Our target is a DUF3562 domain-containing protein from Burkholderia, possibly a single domain of it, with this sequence: MHQDTLFDSLLAAARRRSITEGEVMHMLDDEIARLADGARIHDYLRVIAIRRVRERIVSHARAADEAHARRPGAR

The starting binder is an antibody Fv: VH: EVQLVESGGGLVQPGGSLRLSCAASGYRISKYALHWVRQAPGKGLEWIGGIQPGSGETIFSPKFKGRFTISADTSKNTAYLQMNSLRAEDTAVYYCARAGFFQRFPYWGQGTLVTVSS VL: DIQMTQSPSSLSASVGDRVTITCRASSSISKYYLHWYQQKPGKAPKLLIYSDSVLESGVPSRFSGSRSGTDFTLTISSLQPEDFATYYCQQAYTGSTFGQGTKVEIK

This is the structural model for those sequences.
């Protein structure tokens, strides 16, 4: 179950930053809503949402690195 | 405040048709999947199907495919359940629910009763 | 489609009792798609636990969920008067399926 492994990684990142599972779920609800506006719902969208929320959490913790924050696709 | 209000229930004869509405407030229905779940008197919960109102895509329990359809009008912030060829076993309280991630249902309406009787 | 066999159908218990309710999935599912609901007479279902073990906001810590293989368990560690209700599991891994429900009644 590839999606479970990615979600477990997201939860691990959140725990390291004292973000609760409930907060992660709200972030995922918001992200899937953004991705689904005018689009079909597929398992791909769930994977994309998990990745984007994880990147946001990791990138927030590294906000002091201005060069990384400005590069497209940087973590 | 997110709120879902079902309406359109009532008494209908076997073989008849009925359209239920689920009016949403506190959010735009285009953003989240909306599902229909029913409960016959004294019985358990039964999932009917759902819609992504932004795209119009639907999914259905195999049991209801063909007789029931789900639609949405995003300009009215409302989803619909069209029920055709109704039978006595379709007598139930019909709920709409908004889905979150992993298709959990944190928001439900209070339900509308459909009675199919001669 | 995935069937959810919930047991027991009903149980009688006293305030303070430990209560255990089980749902068995007919095939392997990701635990993140297994949710539990509480329903009181005349009311809509209320999300209690989602993704196997995560408590919905405002749900007391006496509620917990766990999994062993395809068996999912809801536990109430010390039953309170407000916990007398019917409980349902839901799988959402493929479509959606509810268990048949477990009515928890006062002894």
């Amino acid at each position: 179950m590839h999606q479970d492994t990615l979600f477990d990684s997201l939860l691990a990142a959140a725990r390291r930053r004292s973000i609760t599972e409930g907060e992660v779920m709200h972030m995922l609800d918001d992200e899937i809503a953004r991705l689904a506006d005018g689009a079909r719902i597929h398992d791909y969208l769930r994977v994309i949402a998990i990745r984007r929320v994880r990147e946001r959490i990791v990138s927030h913790a590294r906000a002091a690195d201005e060069a990384h924050a400005r590069r497209p696709g940087a973590r | 405040e997110v709120q879902l209000v079902e309406s359109g229930g009532g008494l209908v004869q076997p073989g008849g048709s009925l359209r239920l509405s689920c009016a949403a407030s506190g959010y735009r229905i285009s953003k989240y999947a909306l599902h229909w779940v029913r409960q016959a008197p004294g019985k358990g919960l039964e999932w009917i199907g759902g819609i992504q109102p932004g795209s119009g895509e639907t999914i259905f329990s195999p049991k209801f495919k063909g007789r029931f359809t789900i639609s949405a009008d995003t300009s009215k912030n409302t989803a619909y359940l069209q029920m055709n060829s109704l039978r006595a076993e379709d007598t139930a309280v019909y709920y709409c629910a908004r889905a979150g991630f992993f298709q959990r249902f944190p928001y439900w309406g209070q339900g509308t009763l459909v009675t199919v009787s001669s | 489609d995935i069937q959810m066999t919930q047991s027991p159908s009903s149980l009688s218990a006293s305030v303070g009792d430990r209560v255990t309710i089980t749902c068995r999935a007919s095939s392997s599912i990701s635990k993140y798609y297994l949710h539990w609901y509480q329903q009181k007479p005349g009311k809509a279902p209320k999300l209690l636990i989602y993704s196997d073990s995560v408590l919905e906001s405002g749900v007391p810590s006496r509620f917990s969920g766990s999994r062993s293989g395809t068996d999912f368990t809801l536990t109430i560690s010390s039953l309170q008067p407000e916990d007398f209700a019917t409980y349902y599991c839901q799988q959402a891994y493929t479509g959606s399926t509810f268990g048949q429900g477990t009515k928890v009644e006062i002894k």

The site is mostly helical, with an exposed hydrophobic patch around the target's F7, M25, L28, I32 and I50. Acidic residues flank it, among them D4, D8, D29 and D30, and a loop runs from A36 to I41. At the start, VH F101 and F102 lie on the patch, VH R104 pairs with D29, CDR-H2 faces the loop, and CDR-L1 meets the N-terminal helix.

Every structure here is a model, and every effect on binding is calculated rather than measured. Numbering is sequential along each chain. Binder residues are marked VH or VL, and each mutant is built on and compared with the reference, the best design so far.

We begin with S to K at VH position 55 and Y to F at VL position 33. The pair is computed to be strongly favorable and becomes the reference. In CDR-H2, the serine only grazes the target's A39, whereas the lysine lies along D37 and G38 and hydrogen-bonds to the backbone of A36. In CDR-L1, the phenylalanine gives up a hydrogen bond to the target's Q3 but stays against it and also meets R46. A long, positive side chain plausibly suits this acidic stretch of loop, though we cannot divide the credit.

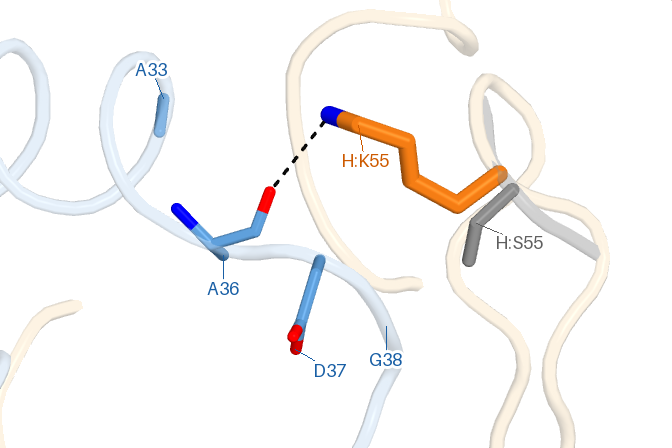
S to K at VH position 55 near the target's A36, D37 and G38, with the old side chain in gray, the new in orange and the target in blue. These views use one predicted model apiece and draw its polar contacts as dashes; the discussion ignores those that don't recur across predictions.

Now take K to Y at VH position 55, with S to T at VL position 30. This mutant is computed to be strongly unfavorable, and it yields no trustworthy pose from which to read contacts. The edits remove the lysine that bonds to the target's A36 and alter the serine that bonds to D4. Either could be responsible.

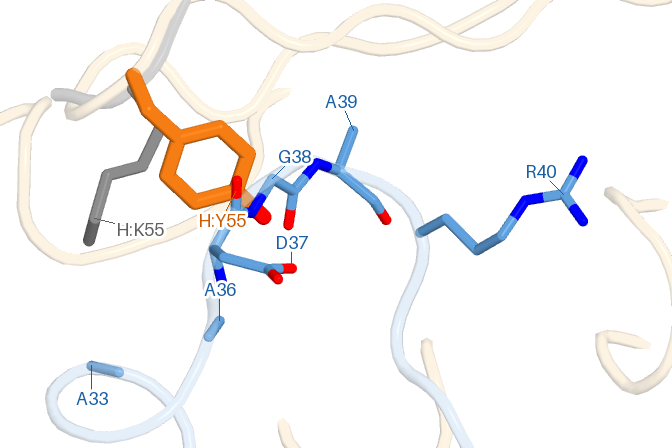
K to Y at VH position 55, overlaid on the reference pose beside the target's A36, D37 and G38.

With L to I at VH position 34, the computed effect is neutral, and the reference stays. Neither side chain at this CDR-H1 position makes lasting contact with the target, which fits the lack of change.

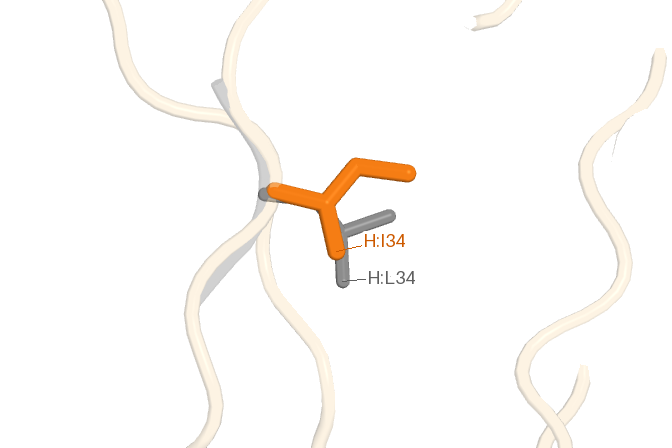
L to I at VH position 34, with no target residue near enough to show.

Three VH edits come together here: I to R at position 51, G to D at position 100 and F to L at position 102. The combination is computed to be unfavorable. The arginine finds no stable partner, and the aspartate sits at the margin of the target's D29, a like charge. The leucine keeps the target's F7 but trades R46 for M25. The pose shifts, and VH Y32 loses its hold on D30 and A33, so the cost may be spread across the interface.

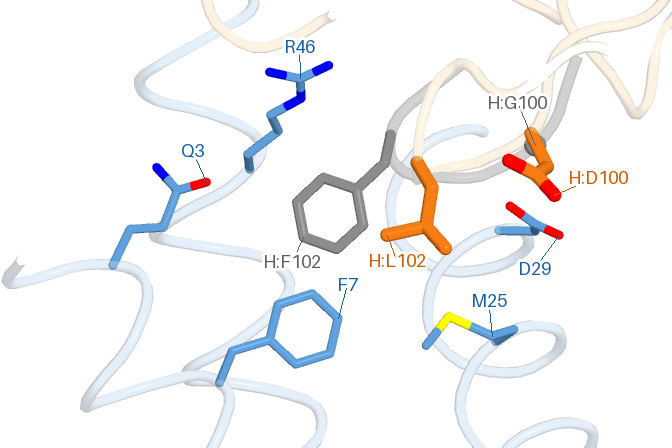
F to L at VH position 102 and G to D at VH position 100, with the target's F7, M25, D29 and R46.

A single edit, I to R at VH position 59, is computed to be unfavorable. The isoleucine rests against the target's A39 and R40. The arginine loses A39 and brings its own positive charge close to R40, so repulsion is a likely explanation.

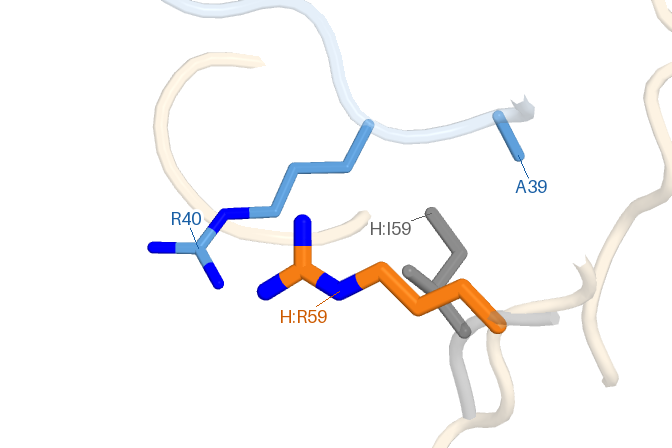
I to R at VH position 59, facing the target's A39 and R40.

Consider R to S at VH position 104 together with S to T at VL position 30. The computed outcome is very unfavorable, with no reliable pose. In the reference, VH R104 covers the target's M25 and forms a salt bridge with D29, and serine has neither the reach nor the charge for that. But the threonine has now appeared in two poorly placed mutants, so it remains a suspect too.

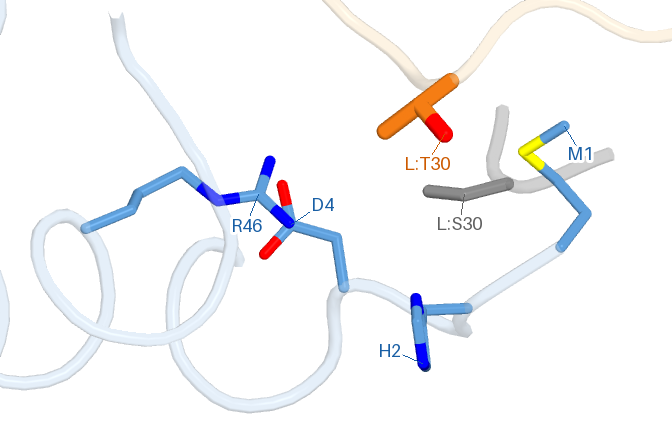
S to T at VL position 30, near the target's H2 and D4.

The next mutant combines Q to R at VH position 52, I to V at VH position 59 and S to N at VL position 30. It is computed to be favorable, and all three edits pass into the reference. Where the glutamine touches the target's G38 and A39, the arginine lies against A36 and G38 and hydrogen-bonds to the G38 backbone. The valine keeps the isoleucine's contacts, while the asparagine gives up the bond to D4 and only brushes Q3. Nearby, VH K55 gains a bond to the backbone of the target's A33, and VH E57 pairs backbone to backbone with A39. A closer fit to the loop's main chain may explain the gain.

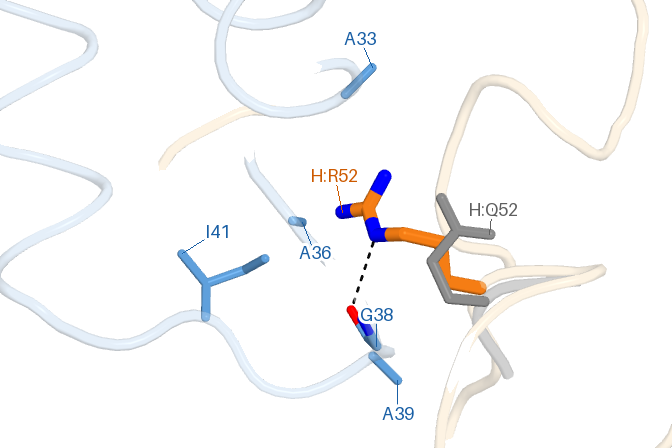
Q to R at VH position 52, with the target's A36, G38 and A39.

What about I to R at VH position 51 with F to E at VH position 101? The pair is computed to be heavily unfavorable, and its placement is uncertain. VH I51 hardly meets the target, but VH F101 nestles among the target's M25, L28, I32, R46, A49 and I50. Putting a carboxylate in that largely nonpolar pocket is probably costly, although the accompanying arginine may contribute.

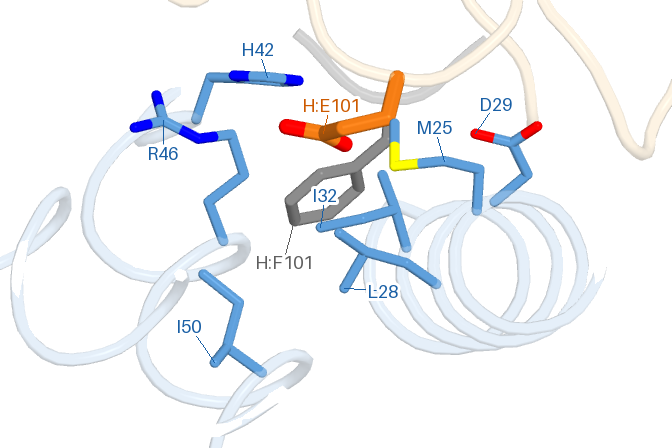
F to E at VH position 101, among the target's M25, L28, I32 and I50.

For G to N at VH position 56 and R to V at VH position 104, the computed result is sharply unfavorable, and the model cannot settle on a pose. The glycine makes a main-chain hydrogen bond with the target's D37, which a side chain might disturb. Valine, like serine earlier, cannot form the salt bridge with D29. Both mutants lacking VH R104 fare badly, though neither tests it alone.

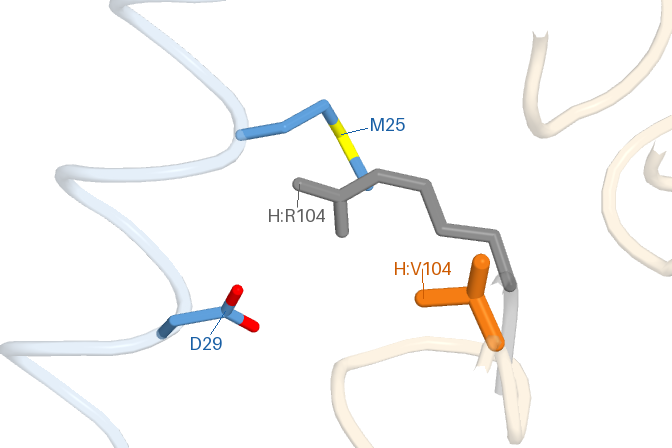
R to V at VH position 104, beside the target's M25 and D29.

Pairing G to Y at VH position 100 with N to R at VL position 30 is computed to be markedly unfavorable. The original residues just skim the target's D29 and Q3, respectively, and there is no dependable new pose. Both replacements are larger, so crowding is possible, but the contacts do not tell us.

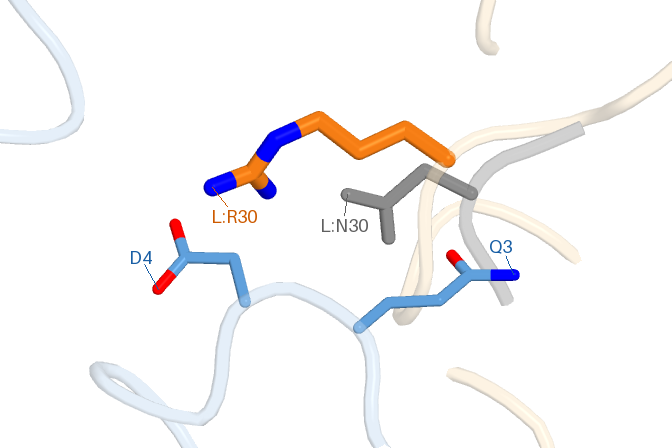
N to R at VL position 30, overlaid on the reference pose near the target's Q3 and D4.

We turn to A to V at VH position 33, R to W at VH position 52 and K to S at VH position 55. Together they are computed to be strongly unfavorable, leaving the pose unresolved. The alanine has no regular target contact. The other edits remove the basic side chains that bond to the backbone of the target's A33, A36 and G38, which may release the loop.

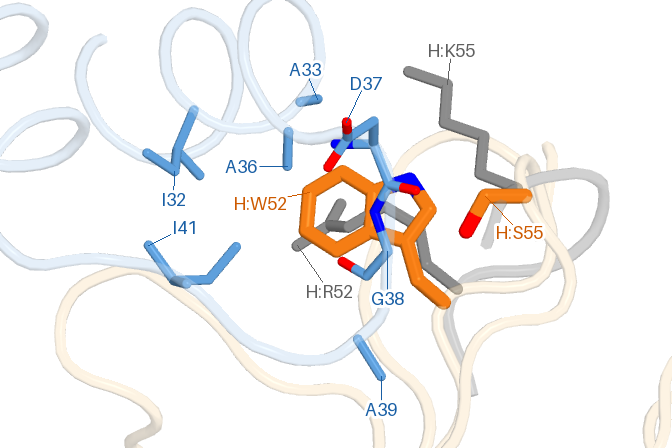
R to W at VH position 52 and K to S at VH position 55, overlaid on the reference pose along the target's A33, A36, D37 and G38.

On its own, Y to N at VL position 32 is computed to be favorable, and this mutant takes over as the reference. Both residues lie against the target's D4 and F7, but the hydrogen bond moves from the backbone of D4 to that of Q3. A compact polar side chain seems to fit this end of the helix better than a ring.

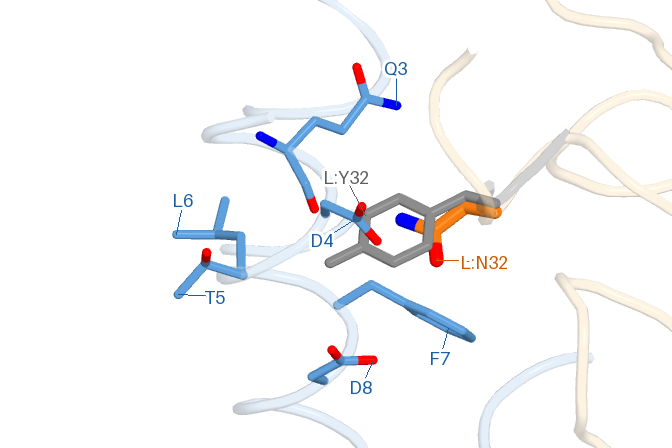
Y to N at VL position 32, with the target's Q3, D4 and F7.

Going back from V to I at VH position 59 makes essentially no computed difference, so the valine stays. Both touch the target's A39 and R40. This suggests that the valine contributed little to the earlier three-edit gain.

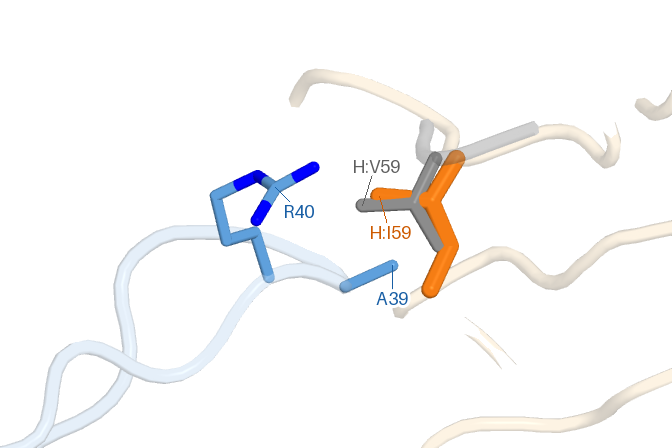
V to I at VH position 59, next to the target's A39 and R40.

Then we have V to L at VH position 59 with Y to H at VL position 50. The mutant is computed to be about level with the reference, and is not kept. Leucine preserves the contacts with the target's A39 and R40, and the histidine ring, in the framework, rests on M25 as the tyrosine does. Both positions appear to tolerate similar side chains.

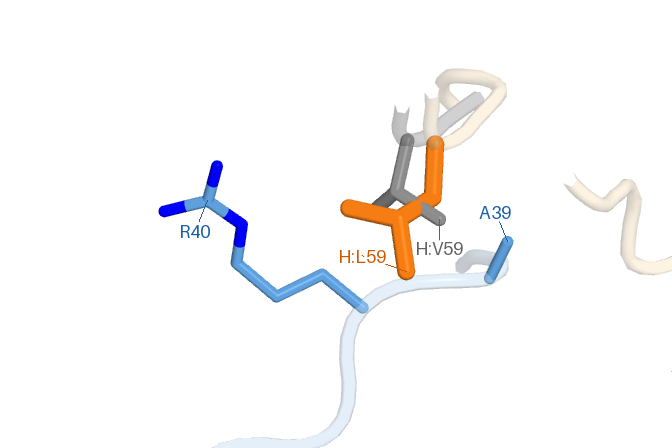
V to L at VH position 59, against the target's A39 and R40.

Take G to D at VH position 50, N to V at VL position 32 and S to R at VL position 51. The set is computed to be very unfavorable. Where glycine and serine scarcely reach the target, the aspartate now forms a salt bridge with R40 and the arginine one with D4. But the valine loses the bond to Q3 and the contact with F7, and the pose shifts. VH R52 lets go of the target's A36 and the G38 backbone and approaches R40, while VH K31 loses its salt bridge with D30. The new charge pairs apparently cannot pay for this disruption.

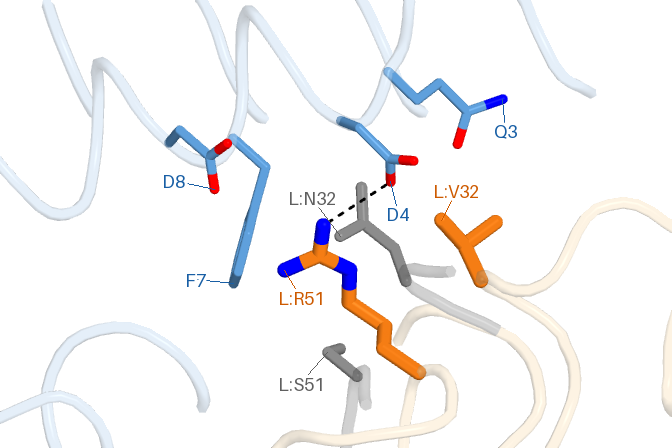
N to V at VL position 32 and S to R at VL position 51, with the target's Q3, D4 and F7.

Alone, Y to S at VH position 32 is computed to be strongly unfavorable, and no credible pose emerges. The tyrosine lies across the target's D29 and A33 and hydrogen-bonds to D30. Serine keeps a hydroxyl but probably lacks the length and surface to do either job.

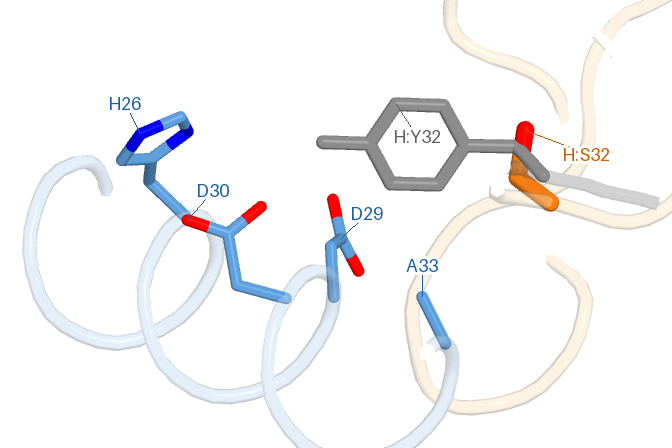
Y to S at VH position 32, overlaid on the reference pose beside the target's D29, D30 and A33.

The best design overall therefore carries VH R52, K55 and V59 with VL N30, N32 and F33. It is computed to be far more favorable than the start, with a confidently modelled interface: VH: EVQLVESGGGLVQPGGSLRLSCAASGYRISKYALHWVRQAPGKGLEWIGGIRPGKGETVFSPKFKGRFTISADTSKNTAYLQMNSLRAEDTAVYYCARAGFFQRFPYWGQGTLVTVSS VL: DIQMTQSPSSLSASVGDRVTITCRASSSINKNFLHWYQQKPGKAPKLLIYSDSVLESGVPSRFSGSRSGTDFTLTISSLQPEDFATYYCQQAYTGSTFGQGTKVEIK

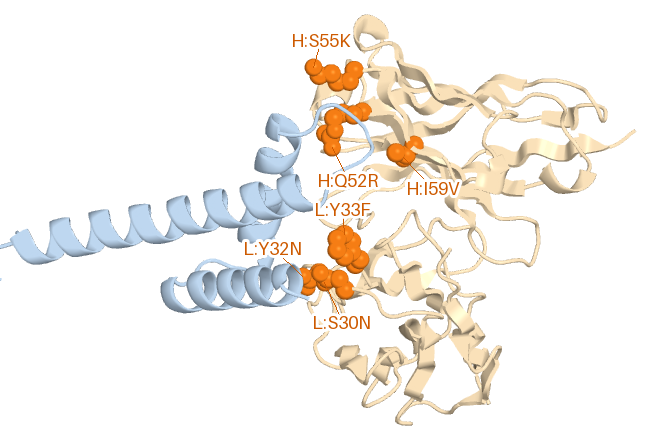
The final complex, with the target in pale blue, the binder in pale orange and side chains that differ from the start as orange spheres.

So what does this target want? The predictions favor aromatic rings at VH F101 and F102 on its hydrophobic patch, with VH R104 pairing with D29 and VH Y32 reaching D30. Along the target's loop, they favor long basic side chains at VH 52 and 55, and an aliphatic residue at VH 59. At its N-terminal helix, they favor a small hydrogen-bonding residue at VL 32, with a ring beside it at VL 33. The evidence is cleanest for VH 32, VH 59 and VL 32, which are edited alone.

The predictions argue against shrinking VH Y32 or placing a positive charge at VH 59, next to the target's R40. More tentatively, they discourage charge in the hydrophobic pocket, replacing the glycines at VH 50, 56 and 100, and adding salt bridges at the expense of the existing fit.